Nanobody swaps against a bacterial SCP2 sterol-binding domain

The nanobody covered a largely hydrophobic, methionine-rich face of a bacterial SCP2 sterol-binding domain-containing protein. Two helical stretches formed most of this surface, with a strand and loop residues between them and an aspartate and an arginine at one edge.

Target sequence: MSTPKDIFETRIANKTANADLQKKINAVFRFDLSGPQGGTWIVDFKPGTAGVRQAPEQAQCTVGLTDTDFLAMLDGQMDPTRAFMSGKIKVTGEMMLAMKLGQLFQ

Starting nanobody (VHH): QVQLVESGGGLVQAEGSLRLSCLVSGDIFIYANVGWYRQAPGKQREFVARIGLFGIIKYADSVRGRFTISKDNSKKTLYLQMGSLQPEDTAVYYCRLEFGGVYWGQGTQVTVSS

Backbone model:
Amino acid sequence: MSTPKDIFETRIANKTANADLQKKINAVFRFDLSGPQGGTWIVDFKPGTAGVRQAPEQAQCTVGLTDTDFLAMLDGQMDPTRAFMSGKIKVTGEMMLAMKLGQLFQ
Amino acid sequence: QVQLVESGGGLVQAEGSLRLSCLVSGDIFIYANVGWYRQAPGKQREFVARIGLFGIIKYADSVRGRFTISKDNSKKTLYLQMGSLQPEDTAVYYCRLEFGGVYWGQGTQVTVSS
């Protein structure tokens, strides 16, 4: 059983260390997860500062959802487009950057 | 008001390649599930590939590894790069956009000869 914290600090952190992904994405994302296993994570793909931090920093693109919806999305149990349309996912900031997030969720 | 116009179809020999394009009129292209379906003569229209929010991509099993879907948001254009084409890939290929409602293009014919 993986928590959002485990996923951010292992799987996603490993991806931020990948130099090719840093070049492709070259942006900072914020994830605001509500719920008992929630929190605020910064996912930084900028060369030189890349990494994952649990901190309330500003980012170029912010994604908000519940902890359980985050896990459902990763498991393929929730379609992000339909979840966005129904209000389960809130995306703010540079919306075009959200299109690069699929690289994180493989 | 959303219109989808496919192009790039044609006749190609087996093992060949084609690239399909779908030009979409409207900014909802950026947020929508956009994808490709195909319909062979006498068969039901079937899913091929789609790309949605966050750039998450799904492929039908029959095309995984041979086809690549992508999009260019600035040009509002969806692409399907088709490689290792076989006669069973022969079909009319349709662009599909889903954002609340569903929108279809008129299709482009792909014919793969043996």

Residues are numbered sequentially along each chain, without an antibody numbering scheme. Nothing was measured in a lab: the structures were computed, and each effect was judged from a prediction model's score for the interface.

In the starting complex, the binder's CDR2 lay between the target's P80 to M85 stretch and its M95 to F105 stretch. CDR1 touched both, while CDR3 met the target's R82 and M85. A script chose the swaps and made each on the best design so far, called the reference, which at first was the starting nanobody.

Design 1. F54Y, in CDR2, was far inferior to the reference by the score. The binder's F54 had filled a hydrophobic pocket lined by the target's M73, P80, I89, V91, A98, L101 and F105, with a hydrogen bond from its backbone to that of the target's G102. The tyrosine variant could not be placed with confidence, so there were no new contacts to read. The added hydroxyl probably found neither room nor a polar partner in that pocket.

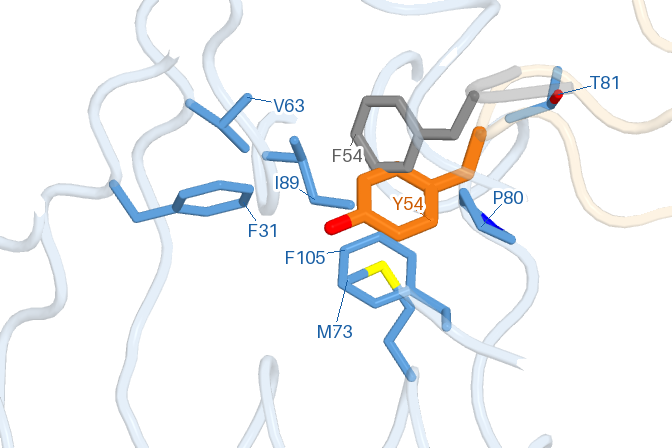
F54Y laid onto the reference pose, with the old side chain in gray, the new one in orange and target residues including M73, P80, I89 and F105 in blue. The close-ups each come from a single predicted structure, whose polar contacts are dashed; the discussion ignores those that don't recur across predictions.

Design 2. G55W, one step along CDR2, was predicted to diminish binding sharply. The glycine had formed a main-chain hydrogen bond with the target's M99, and with tryptophan no reliable complex emerged. Where two backbones come this close, a large ring system is likely to be hard to house. The loop may also have depended on glycine's freedom to turn tightly.

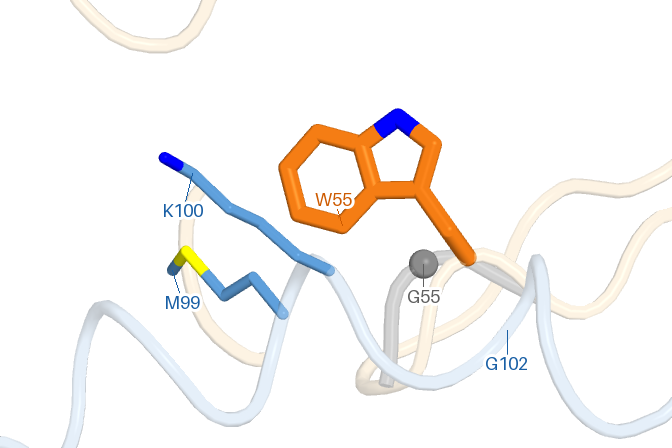
G55W beside the target's M99, K100 and G102.

Design 3. With N33T in CDR1, the design was much inferior by the score. The binder's asparagine had hydrogen-bonded to the target's D79 and T81 while resting against T81. The placement of the threonine variant was uncertain. Threonine can donate a hydrogen bond too, but its hydroxyl sits closer to the backbone and may have fallen short of D79.

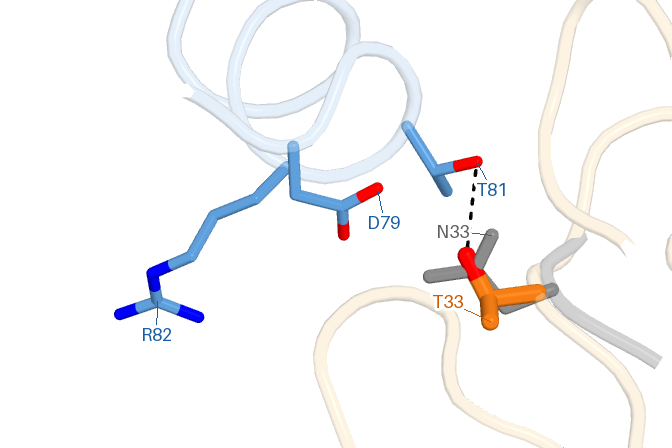
N33T with the target's D79, T81 and R82.

Design 4. F54W was predicted to diminish binding. It put a two-ring side chain where the binder's phenylalanine had nestled among the target's M73, A98, L101 and F105, and the model no longer settled on a trustworthy arrangement. Aromatic character alone was evidently insufficient, perhaps because the indole was too broad for the space.

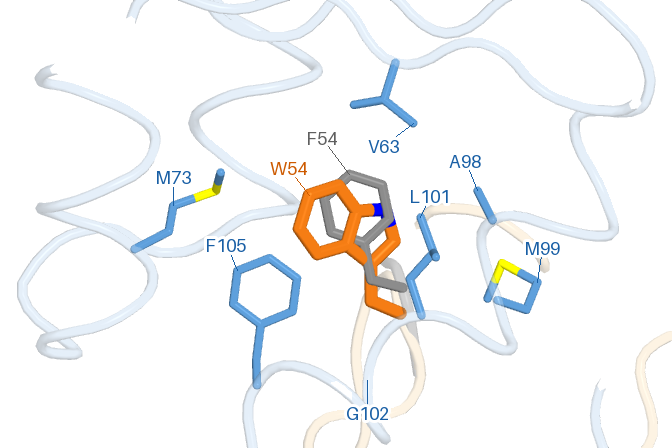
F54W among the target's V63, M73, A98, L101 and F105.

Design 5. The score rated N33S far inferior to the reference. No dependable complex was predicted, leaving the fate of the asparagine's bonds to the target's D79 and T81 unknown. Serine has the same short reach as threonine without the branch, so the shared result pointed toward inadequate length more than crowding.

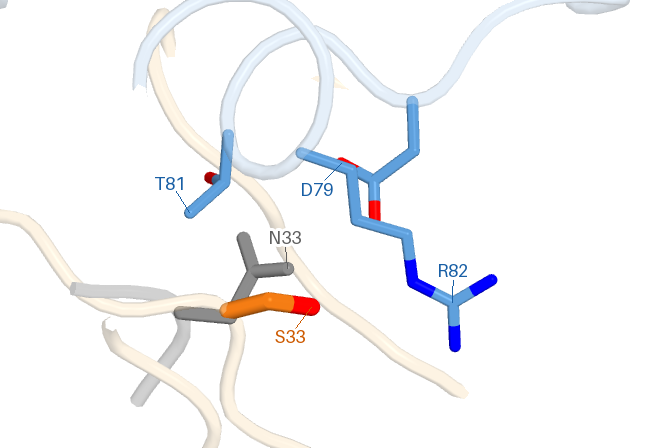
N33S next to the target's D79, T81 and R82.

Design 6. F54I came out inferior by the score. Isoleucine kept the position hydrophobic, but the binder's position on the target became doubtful. Shorter than phenylalanine and branched near the backbone, it presumably could not reproduce the ring's spread of contacts across the target's P80, I89, L101 and F105.

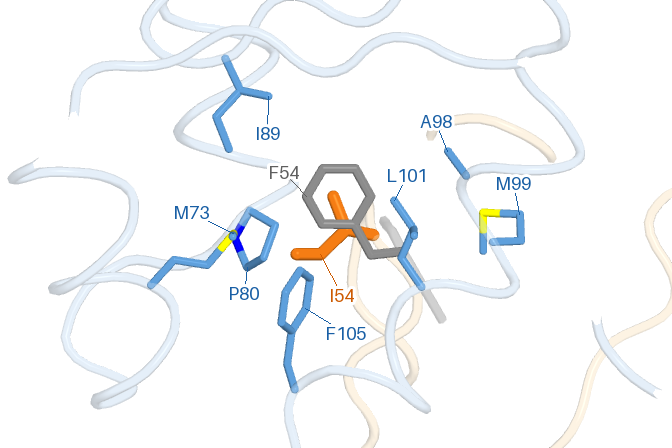
F54I superimposed on the reference pose, near the target's P80, I89, L101 and F105.

Design 7. For F54V, the prediction was greatly diminished binding. This variant also lacked a credible docked structure. Valine is smaller still than isoleucine and would probably have left much of the target's pocket empty, giving up the packing that the ring had supplied.

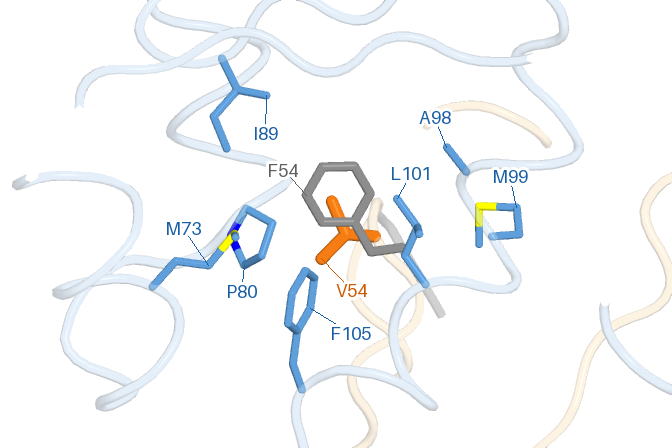
F54V overlaid on the reference pose, with the target's M73, P80, I89 and L101.

Design 8. F99K, in CDR3, was inferior to the reference by the score. The binder's phenylalanine had leaned on the target's M85, and the lysine variant gave no firm placement to compare with it. One possibility was that a positive charge sat poorly beside that methionine and near the target's R82. This swap could not separate the effect of adding a charge from that of removing a ring.

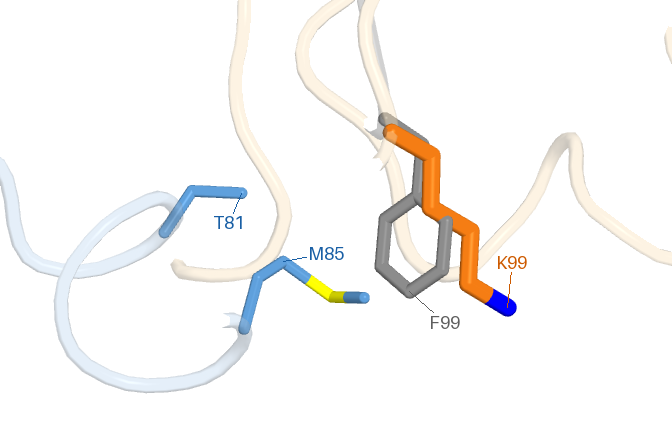
F99K by the target's T81 and M85.

Design 9. I30V, in CDR1, left predicted binding essentially unchanged. Valine lay against the target's M96 just as isoleucine had, so the extra methyl group seemed dispensable for this contact. With no gain, the reference kept I30.

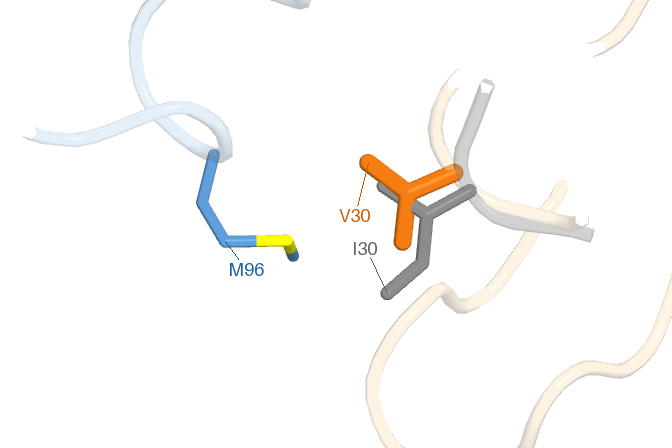
I30V against the target's M96.

Design 10. F54L was predicted to diminish binding severely. Leucine branches at the same carbon as phenylalanine, yet it too gave no convincing complex in place of the ring's many pocket contacts. Taken with the other swaps here, this suggested that the target's pocket selected for shape as well as hydrophobicity: a flat, unsubstituted ring of just this size.

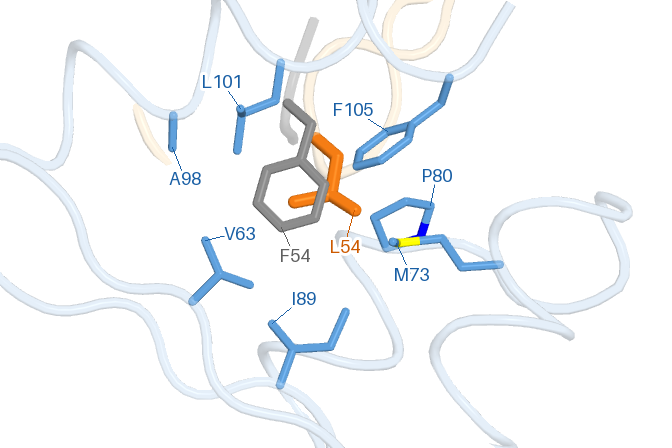
F54L placed on the reference pose, among the target's M73, P80, I89, L101 and F105.

Design 11. G100Y, in CDR3, was predicted to boost binding. The binder's glycine had only grazed the target's M85, whereas tyrosine packed against that residue and hydrogen-bonded to its backbone. An aromatic ring is a good partner for methionine, and covering more of this side chain plausibly accounted for the gain. It came despite the binder's R96 now lying near the target's R82, a pairing of like charges. G100Y was carried forward in the new reference.

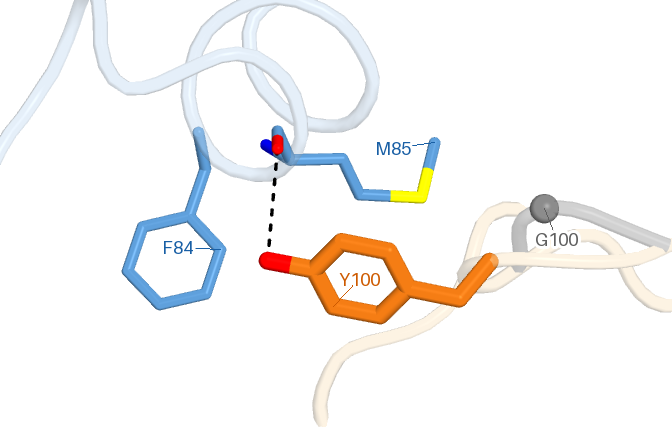
G100Y with the target's F84 and M85.

Design 12. L53F, in CDR2, proved superior by the score. The binder's leucine had touched the target's P80, T81 and F84. Phenylalanine kept F84 and the backbone hydrogen bond to T81, but traded the packing on P80 and T81 for the target's M96, A98 and M99. The larger ring thus spanned both helical stretches, a likely source of the advantage. Its neighbors adjusted: the binder's Y31 moved from the target's M95 to M96, and the binder's F54 exchanged the target's M73 and F105 for T81 and F84. The reference now carried L53F + G100Y.

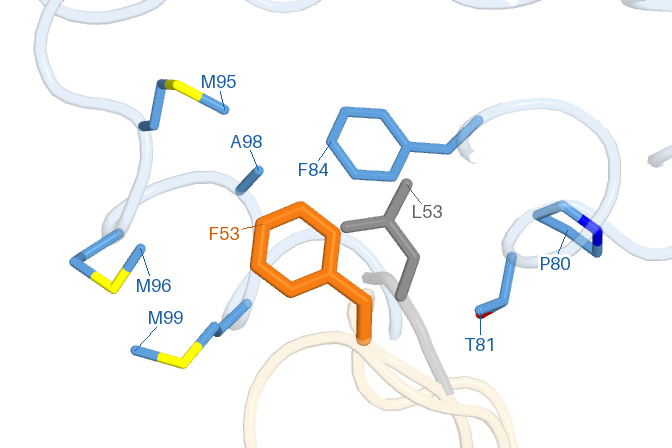
L53F amid the target's P80, T81, F84, M96, A98 and M99.

Design 13. By the score, N33H was level with the reference. Histidine kept the hydrogen bond to the target's D79, lost the one to T81, and packed on both T81 and R82. Elsewhere, the binder's F54 regained the target's F105, while the binder's Y31 and F53 let go of the target's M96 and M99, respectively. Histidine carries a donor nitrogen at about the same reach as asparagine, which may explain why it was tolerated where serine and threonine had not been. The reference retained N33.

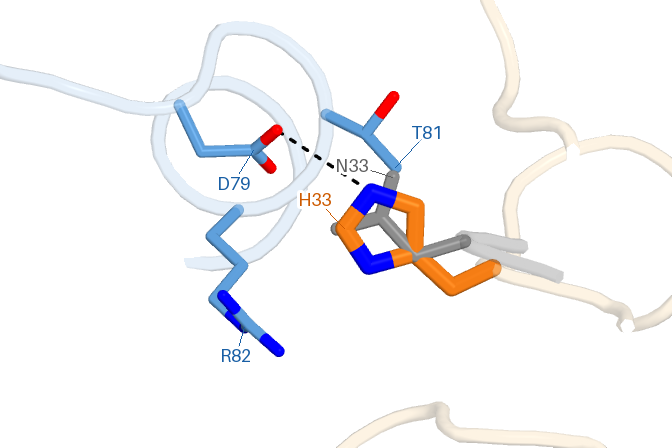
N33H alongside the target's D79, T81 and R82.

Design 14. A boost in binding was predicted for F99G, in CDR3. The binder's phenylalanine had packed on the target's M85, which glycine scarcely reached. Two hydrogen bonds also disappeared, from the binder's N33 to the target's T81 and from the binder's Y100 to the backbone of the target's M85. The contacts did not explain the gain. With Y100 already covering M85, the ring may have been redundant, and glycine may have eased the CDR3 turn without bringing a charge as lysine had. The reference became L53F + F99G + G100Y.

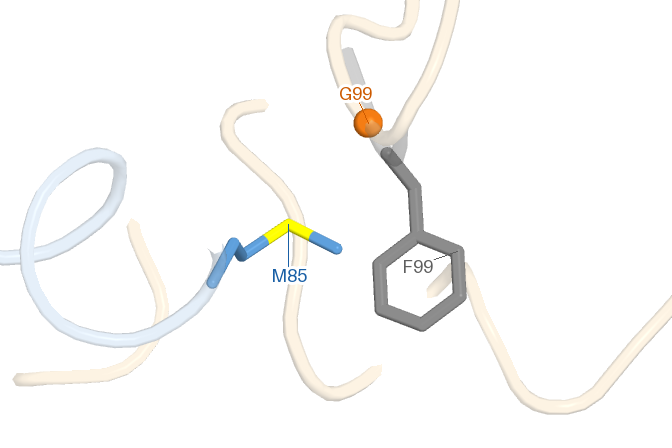
F99G near the target's M85.

Design 15. E98L, also in CDR3, was far inferior by the score. The binder's glutamate had packed against the target's R82 and formed a salt bridge with it. Leucine lay against the target's D79 instead, and the whole binder shifted. Its Y31 lost the target's M96 and its F53 lost the target's M99. The binder's R50 also moved away from the like charge of the target's R82, but that did not compensate. The salt bridge had probably helped fix the binder's orientation, a job that a nonpolar side chain could not do.

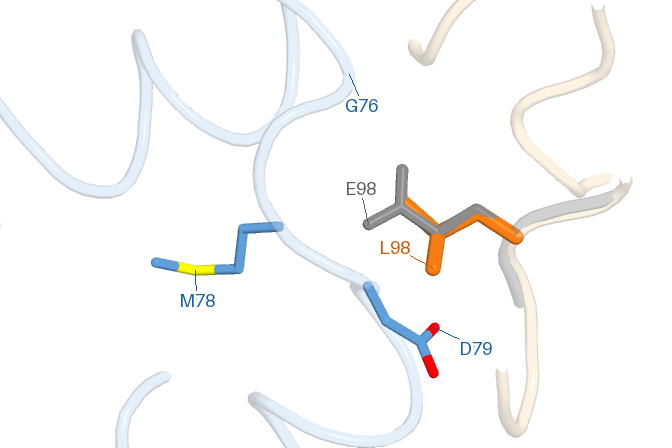
E98L, with the old binder laid onto the new pose, near the target's G76, M78 and D79.

Design 16. N33D was predicted to diminish binding drastically. Asparagine had donated a hydrogen bond to the target's D79 and packed on T81, whereas aspartate lost both contacts and set a negative charge beside D79. The binder's E98 also stopped packing on the target's R82, although the binder's F54 picked up the target's F105. Because aspartate and asparagine have nearly the same shape, the likely cause was the exchange of a donor for a repelling charge.

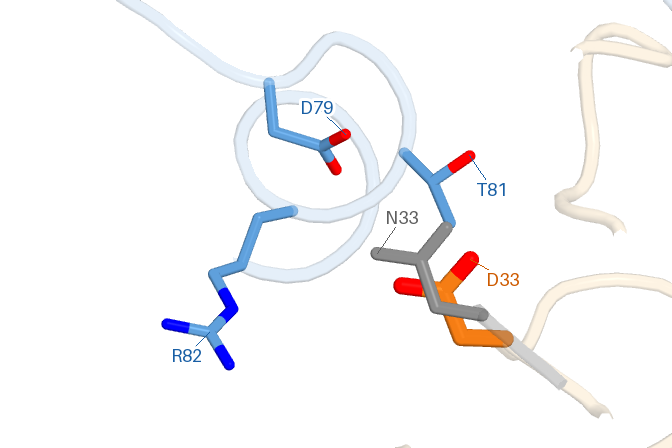
N33D beside the target's D79, T81 and R82.

Design 17. I56V, in CDR2, made no appreciable difference to the score. The binder's isoleucine had touched the target's P80, G102 and F105. Valine kept F105 and met Q106 in place of the other two, while the binder's F54 gained contact with F105. The rim of the pocket seemed to accept either branched hydrophobic residue, and I56 stayed in the reference.

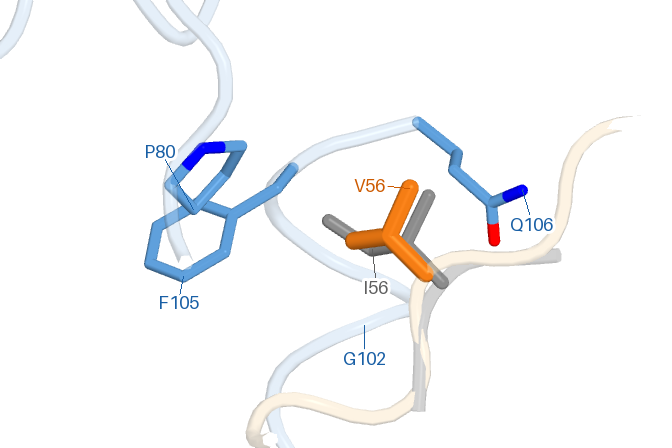
I56V with the target's P80, G102, F105 and Q106.

Design 18. F53L, a return to the starting residue, was far inferior to the reference by the score. Leucine kept the backbone hydrogen bond to the target's T81 and the contact with F84, but withdrew from A98 and M99 toward P80 and T81. The binder's Y31 went back from the target's M96 to M95, and its F54 regained the target's M73 at the expense of T81 and F84. The binder's N33 recovered its bond to the target's T81, to little avail. The reversal supported the idea that position 53 did best when it reached both helical stretches, this time with F99G present.

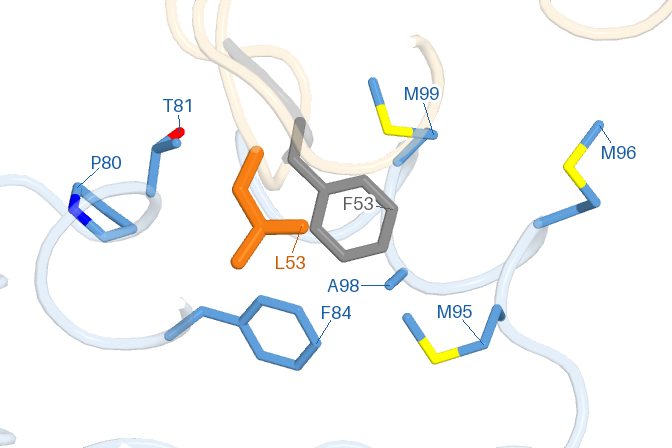
F53L among the target's P80, T81, F84, M96, A98 and M99.

The best design overall was design 14, carrying L53F + F99G + G100Y. It was far superior to the starting nanobody by the score, and its interface was predicted with confidence.

Final sequence: QVQLVESGGGLVQAEGSLRLSCLVSGDIFIYANVGWYRQAPGKQREFVARIGFFGIIKYADSVRGRFTISKDNSKKTLYLQMGSLQPEDTAVYYCRLEGYGVYWGQGTQVTVSS

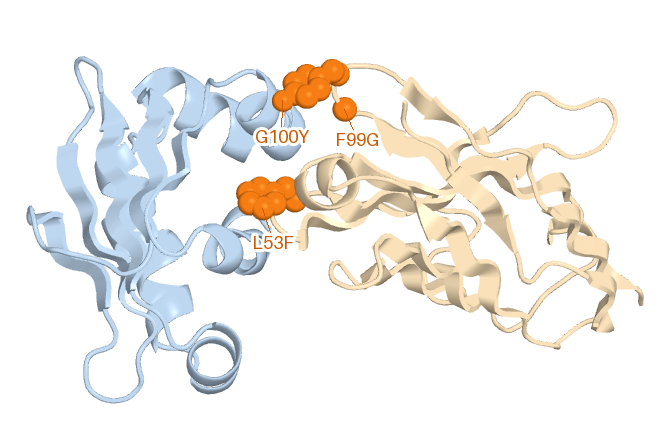
The whole final complex, with the target in pale blue, the binder in pale orange and the side chains changed by L53F + F99G + G100Y as orange spheres.

Against this target, the predictions favored a hydrophobic core built on two phenylalanines in CDR2. The binder's F54 filled the pocket around the target's P80, I89, V91, A98 and L101, while its F53 bridged the target's F84 to A98 and M99. Around this core, tyrosine at binder position 100 covered the target's M85, and glycine was preferred at binder position 99 once that tyrosine was present. Binder positions 30 and 56 accepted either isoleucine or valine.

At the charged edge, the predictions favored complementary partners. Binder position 33 called for a donor long enough to reach the target's D79, either asparagine or histidine, and position 98 for glutamate opposite the target's R82. The binder's R50 also formed a salt bridge with the target's D79, though it was never varied. The binder changes to avoid were any tested replacement of F54, leucine in place of F53, tryptophan in place of G55, a short hydroxyl or an acid at 33, lysine at 99, and a nonpolar residue such as leucine at 98.